Student: A phenylalanine near the start of a helix stands out at this site on the Roadblock/LAMTOR2 domain-containing protein from Gemmatimonadota.
The target sequence is: MTDPTVAEAWVAAPLRRLKEDARLISGVLLYPTGRAVGQFGFSNAADVMSICALTSAINASSRELGRQLDGKPFYELHHAGADRQVFMARATSGGQEFLFVGVFDRESSLGVVEIYFAEFQKALEKLRPEKQVPVPGPSGDFEGELNRSLDALFGPIGKR
The starting minibinder is: SEDEFLDELVEETIDFVRDVLRGYPNISDADLGAQVAGFIYYLKLQNRERGVFTPRFLQRMAKKVSRRVKAILAAQ

Folding the sequences together gives this model.
Amino acid sequence: MTDPTVAEAWVAAPLRRLKEDARLISGVLLYPTGRAVGQFGFSNAADVMSICALTSAINASSRELGRQLDGKPFYELHHAGADRQVFMARATSGGQEFLFVGVFDRESSLGVVEIYFAEFQKALEKLRPEKQVPVPGPSGDFEGELNRSLDALFGPIGKR
Amino acid sequence: SEDEFLDELVEETIDFVRDVLRGYPNISDADLGAQVAGFIYYLKLQNRERGVFTPRFLQRMAKKVSRRVKAILAAQ
Repeated sequence: MTDPTVAEAWVAAPLRRLKEDARLISGVLLYPTGRAVGQFGFSNAADVMSICALTSAINASSRELGRQLDGKPFYELHHAGADRQVFMARATSGGQEFLFVGVFDRESSLGVVEIYFAEFQKALEKLRPEKQVPVPGPSGDFEGELNRSLDALFGPIGKR
Repeated sequence: SEDEFLDELVEETIDFVRDVLRGYPNISDADLGAQVAGFIYYLKLQNRERGVFTPRFLQRMAKKVSRRVKAILAAQ
């Protein structure tokens, strides 16, 4: 059984339901800035961080593409590979925006995923996000933050 | 050469940073740092056959990226 791993308890049940109903292989719910809120189907935290970074950048570019081609942001993307498919979409709860990225194969379909993602979205809107921990004020120390994250992913790299 | 490869990866990382900032210009240093680290991990995976991602290579990359990102943030 692959229960979701969550940083915020309130998303655990909705994520488990989405995974089971849509028959997703793996998935990540994240803040648009790339911070993971919950995930399932991954055993390696570094892979989740990498996927979050890529998803955040893809989302930002996709929204700009929508503005240029259609006058408004694109909020959903789908990639249909030979064996696996990727679904990316916006979710919201209590005015807070999130991104979801999910992977499925022939045991599911985009139509099924979209139906149950809509139910997931409704469930998130009914749930109140836990009180957010205050974001530390701007530190002005990107280098320190980068090195802390690199240490977490790669182990200490001998900074000064 | 290793120096040229490092510079290529730094440029890719900076392109990534610009994409993130386009969408989220008020991102915190902590969140941006985590995203950049995750992207560098992705670059290691994409280039794992080279075996060049030693601690020294990572330190050099981190310094170059940090300098470039600080300049970008200061220009905002």

Tutor: That is the target's F142, which meets the binder's D29, L32, V36 and V69. The binder's second helix supplies most of the interface. Every structure and outcome here is computed, not measured.

Student: Is the A34N variant predicted to bind less well than the start?

Tutor: No, comparable binding is expected. The alanine in helix 2 only grazes the target's M49 and S149. Asparagine rests against M49 and hydrogen-bonds to S149, without clear benefit, so the start remains the running best.

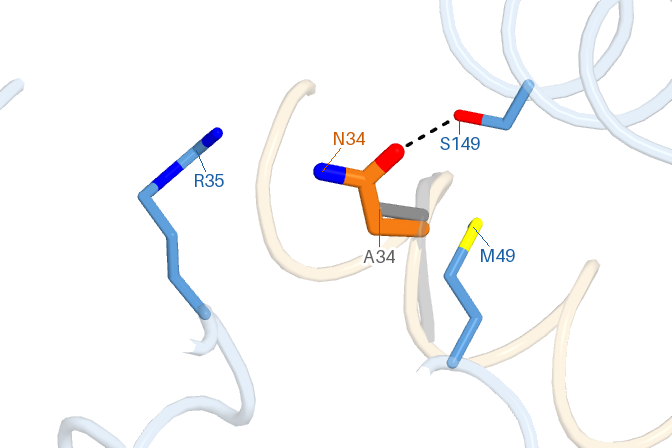
A34N near the target's R35, M49 and S149, with the old side chain gray, the new one orange and target residues blue. In every panel, a dashed line is a polar contact in that particular model; the description keeps to bonds found in a majority of the models.

Student: Would D29E+V69I hurt the binder's predicted grip?

Tutor: Yes, predicted binding weakens greatly. D29 hydrogen-bonds to the target's S139 and the backbone of G140 and D141, while V69 in helix 3 touches F142. Larger side chains may crowd this corner, but the variant cannot be placed reliably, and neither change is isolated.

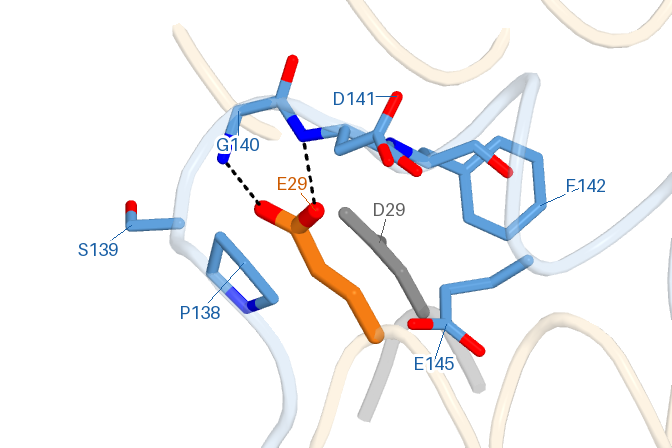
D29E beside the target's P138 to F142 and E145.

Student: What verdict would you give Q35L?

Tutor: Unfavourable; predicted binding goes down. The glutamine in helix 2 hydrogen-bonds to the target's S56 and T33 backbone. Leucine's side chain can make neither bond, which may matter here, though the new pose is uncertain.

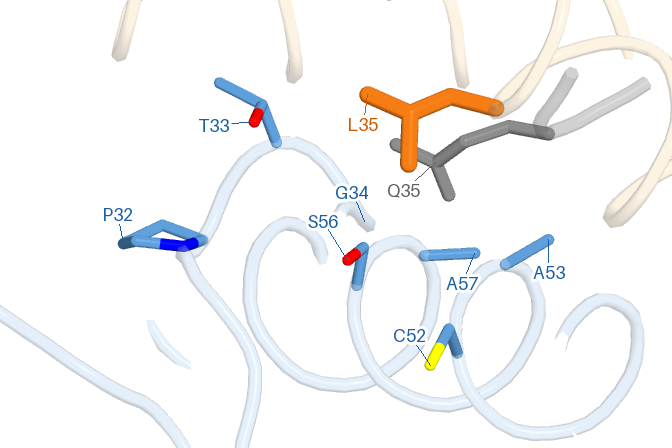
Q35L among target residues including T33, G34, A53 and S56.

Student: Evaluate G33L+Q59G: better, worse or equivalent?

Tutor: A much worse binder, by prediction, with no dependable pose. G33 lies close to the target's F142, E145, L146 and S149, where leucine may not fit. Q59 only brushes the target's tail, but glycine there could loosen helix 3.

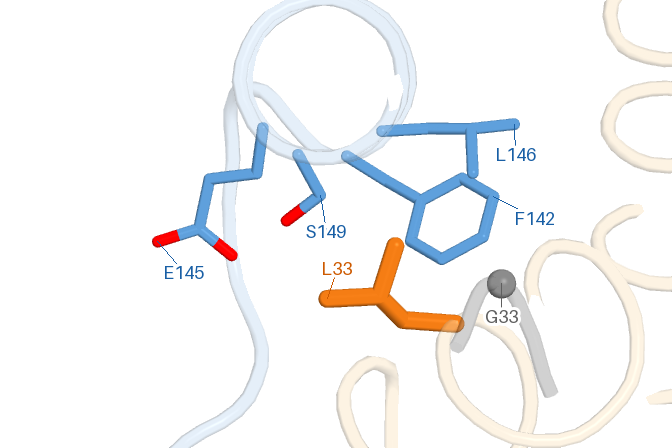
G33L facing the target's F142, E145, L146 and S149.

Student: How does Y42I+L58F look for binding?

Tutor: Poor; modelled binding deteriorates sharply. Y42 in helix 2 covers the target's L54, and L58 in helix 3 meets F154 and I157. Both stay hydrophobic, so shape may be the trouble, but no trustworthy pose emerges.

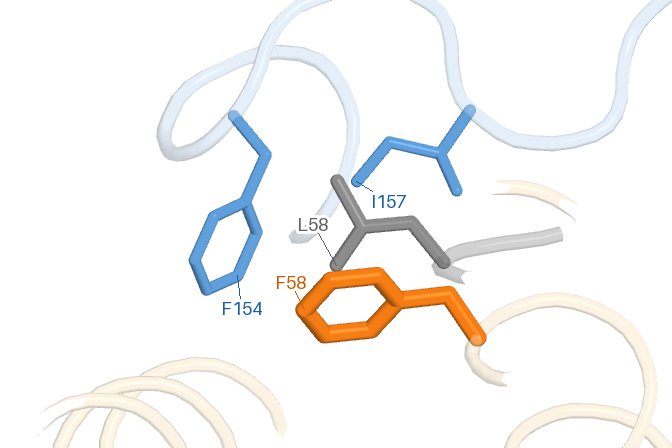
L58F beside the target's F154 and I157.

Student: Is D19I+G33W expected to bind less well?

Tutor: Yes, weaker binding is predicted. Position 19, in helix 1, hardly reaches the target either way. Tryptophan gains contact with the target's F142, E145 and S149, but the binder's D29 loses its backbone hydrogen bonds, suggesting that the ring displaces it.

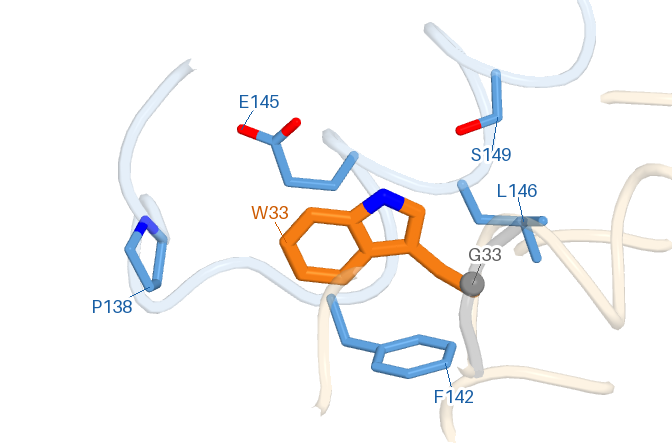
G33W near the target's P138, F142, E145, L146 and S149, with the old binder laid onto the new pose.

Student: Would D19I+L45K hurt the modelled grip?

Tutor: No, it would greatly improve predicted binding, making this the running best. I19 now settles against the target's A57, a suitably nonpolar partner. In helix 2, L45 scarcely reaches the target's D47, whereas lysine forms a salt bridge with it. The binder's Y24 and Y41 also gain hydrogen bonds, so the credit cannot be divided.

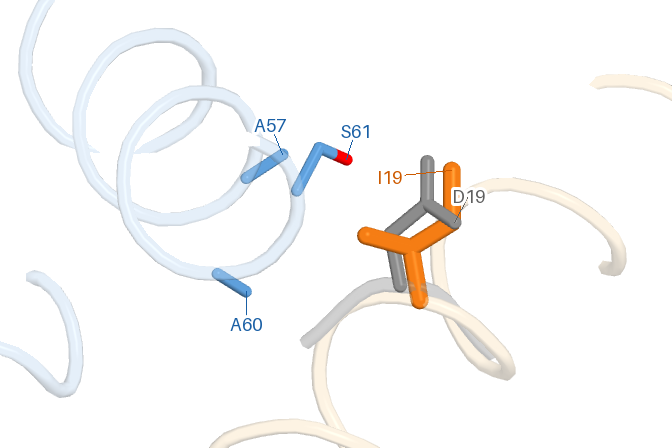
D19I near the target's A57, A60 and S61.

Student: Your verdict on Y24D+K70R?

Tutor: Unfavourable; computed binding falls. The loop tyrosine lies across the target's P32, T33, S56 and A60 and hydrogen-bonds to N59 and the S56 backbone; short aspartate just skims T33. Arginine keeps K70's salt bridge to the target's E143, making the loop the likelier cause.

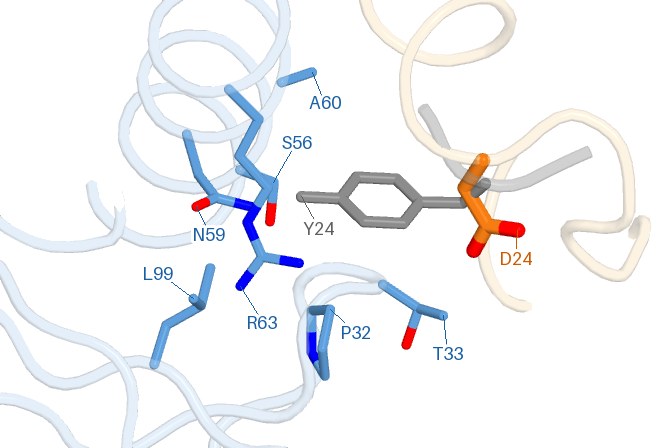
Y24D near target residues including P32, T33, S56, N59 and A60.

Student: Evaluate A34N on the current running best.

Tutor: A better predicted binder, and it carries forward with D19I+L45K. Asparagine again turns a glancing approach into contact with the target's M49 and a hydrogen bond to S149. The binder's S66 also reaches F142 on the target, though these contacts don't clearly explain why the change helps only now.

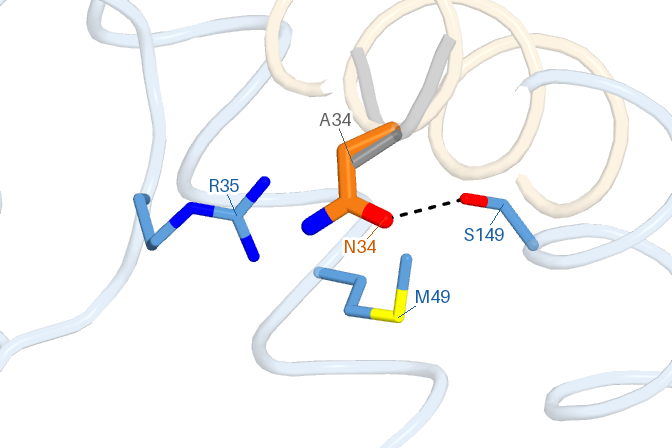
A34N with the target's R35, M49 and S149.

Student: How does K45L+A62S look?

Tutor: Poor; expected binding declines. Leucine gives up the salt bridge to the target's D47. Serine in helix 3 gains a hydrogen bond to the target's N147, but puts a polar group near L146 and L150. This fits a useful role for K45 without isolating it.

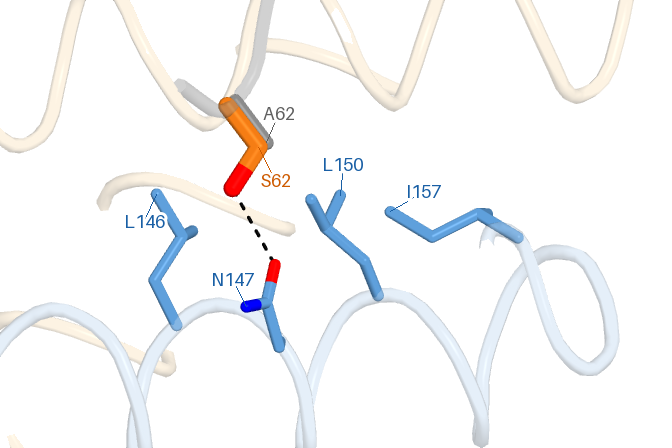
A62S near the target's L146, N147, L150 and I157.

Student: Is Y24E+Q35L predicted to bind less well?

Tutor: No, better binding is expected, and both changes join the running best. Glutamate retains contact with the target's P32 and T33, though the tyrosine's hydrogen bonds go. Leucine trades glutamine's hydrogen bonds for a fit against the target's T33, G34, A53 and S56. Since Q35L alone fares worse in the starting design, its value probably depends on its surroundings.

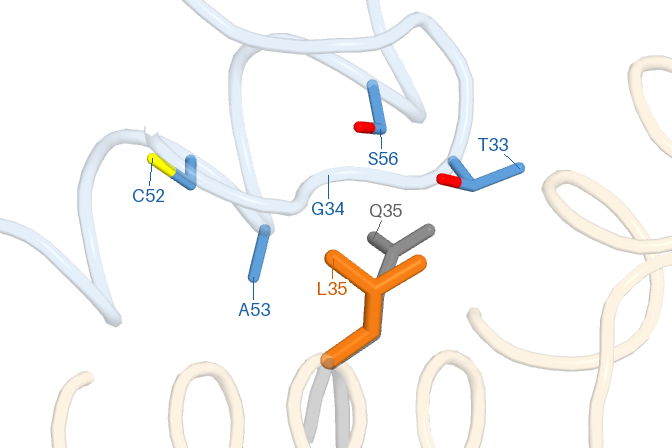
Q35L against the target's T33, G34, C52, A53 and S56.

Student: Would F39I hurt the computed grip?

Tutor: No, predicted binding holds steady, and the running best stands. Isoleucine in helix 2 loses the ring's contact with the target's L54, but the binder's F16 picks up L54, perhaps compensating.

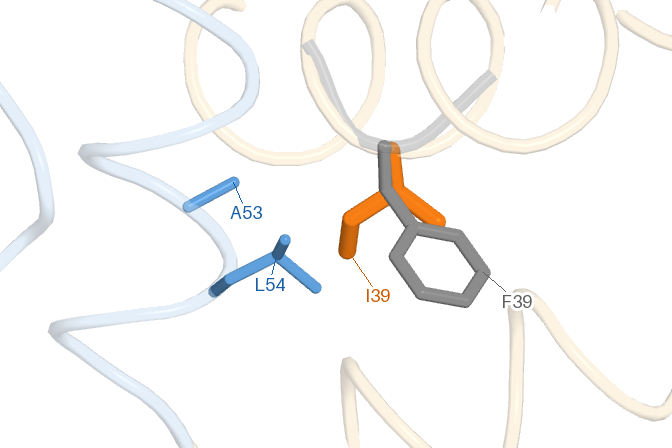
F39I near the target's A53 and L54.

Student: What is the verdict on Y41L+L58F?

Tutor: Unfavourable; modelled binding drops. Leucine in helix 2 still meets the target's A46 and F154 and adds L153, but lacks tyrosine's hydrogen bond to N44. F58 keeps the same partners, while the binder's I40 loses the target's F154. Either change could be responsible.

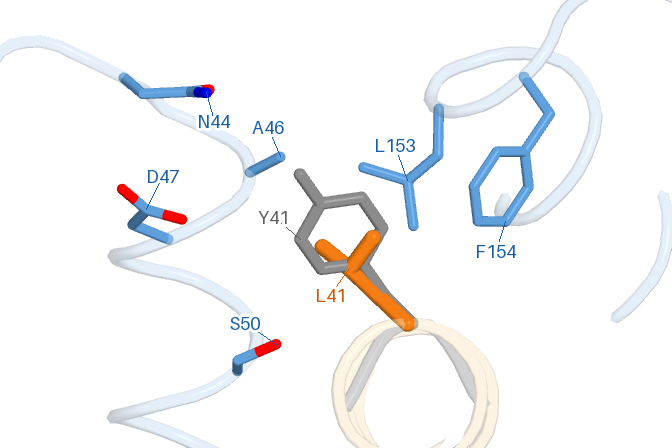
Y41L among target residues including N44, A46, L153 and F154.

Student: Evaluate G38T.

Tutor: Far worse in the prediction. This helix 2 glycine sits close to the target's M49, S50, A53 and L153. Threonine presses on S50 and A53, while the binder's N34 loses its hydrogen bond and F39 leaves the target's L54. The added bulk probably wedges the helices apart.

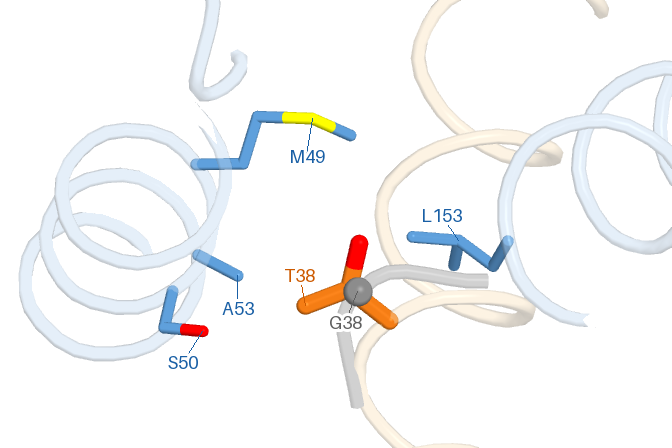
G38T facing the target's M49, S50, A53 and L153.

Student: How does G23L+D31T look?

Tutor: Very poor; predicted binding falls steeply. Leucine at the end of helix 1 gains contact with the target's A60, but threonine loses D31's hydrogen bond to the target's T33 and salt bridge to R35. Nearby binder residues lose contacts too. Lost charge, added bulk or both may explain it.

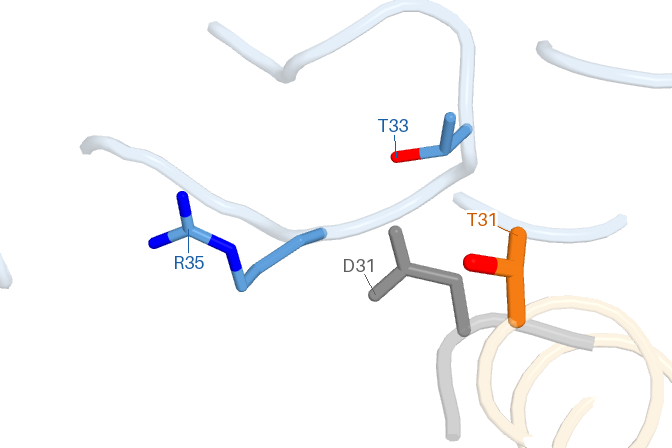
D31T beside the target's T33 and R35.

Student: Is Y41K expected to bind less well?

Tutor: Yes, weaker binding is predicted. Lysine still touches the target's A46 and F154, but the hydrogen bond to N44 disappears, as does the binder's K45 salt bridge. Both replacements for Y41 lack its ring and hydroxyl, suggesting that these suit the spot.

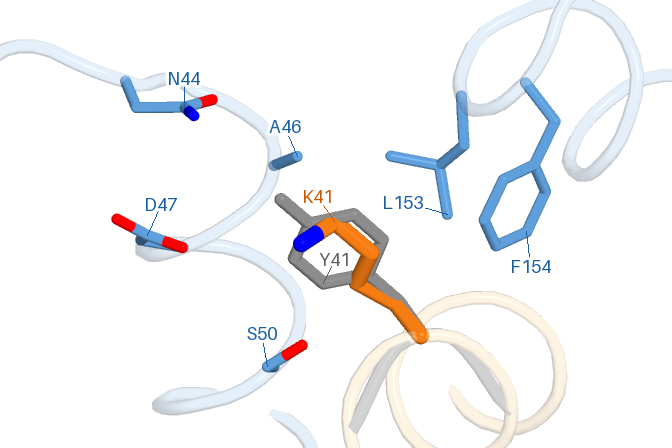
Y41K among target residues including N44, A46, D47 and F154.

Student: Would D29R+A30K hurt the predicted grip?

Tutor: No, computed binding stays about level, so neither is kept. Arginine loses the hydrogen bonds to the target's G140 and D141 backbone but still touches D141 and F142. Lysine, like alanine, meets the target's E145. Positive charge near these acidic residues may offset the loss, though no salt bridge appears.

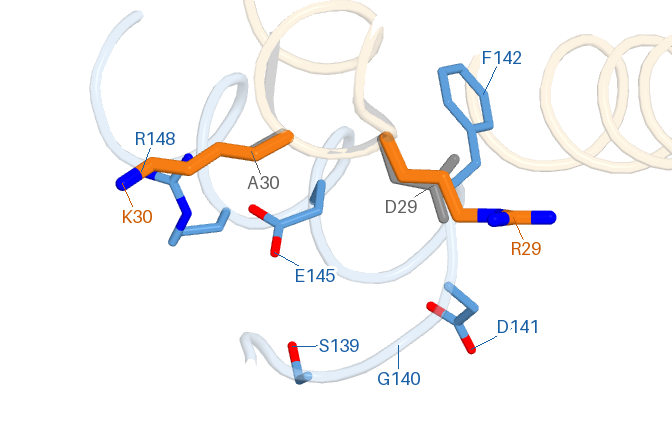
D29R+A30K beside the target's S139 to F142, E145 and R148.

Student: Which design comes out best overall?

Tutor: The one with D19I+Y24E+A34N+Q35L+L45K, predicted to bind far better than the start, with a confidently modelled interface.
Its sequence is: SEDEFLDELVEETIDFVRIVLRGEPNISDADLGNLVAGFIYYLKKQNRERGVFTPRFLQRMAKKVSRRVKAILAAQ

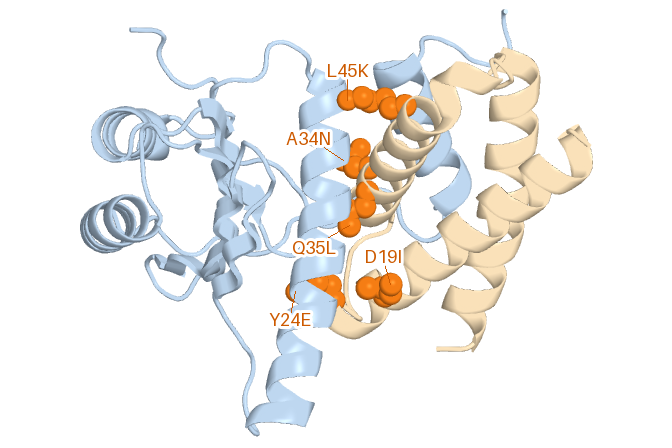
The final complex, with the target pale blue, the binder pale orange and side chains that differ from the start as orange spheres.

Student: What does this target want from a binder?

Tutor: The predictions favor a close-lying helix with a hydrophobic face. The binder's L32, V36, A37 and I40, helped by L58 and V69, cover the target's F142, L146, L150 and F154. Binder residues F16, I19, L35, F39 and Y42 cover the target's A53, L54 and A57 between them.

Around that face they favor matched polar partners: the binder's D31 for the target's T33 and R35, N34 for S149, Y41 for N44, K45 for D47 and K70 for E143. Several of these rest on paired changes, and the gains with N34 and L35 appear only alongside other changes.

They argue for keeping the binder's G38, and probably G33, free of bulk, and against replacing Y41 or, less certainly, shortening position 24 to aspartate. Added contact tends not to pay when it costs neighbouring residues their hold.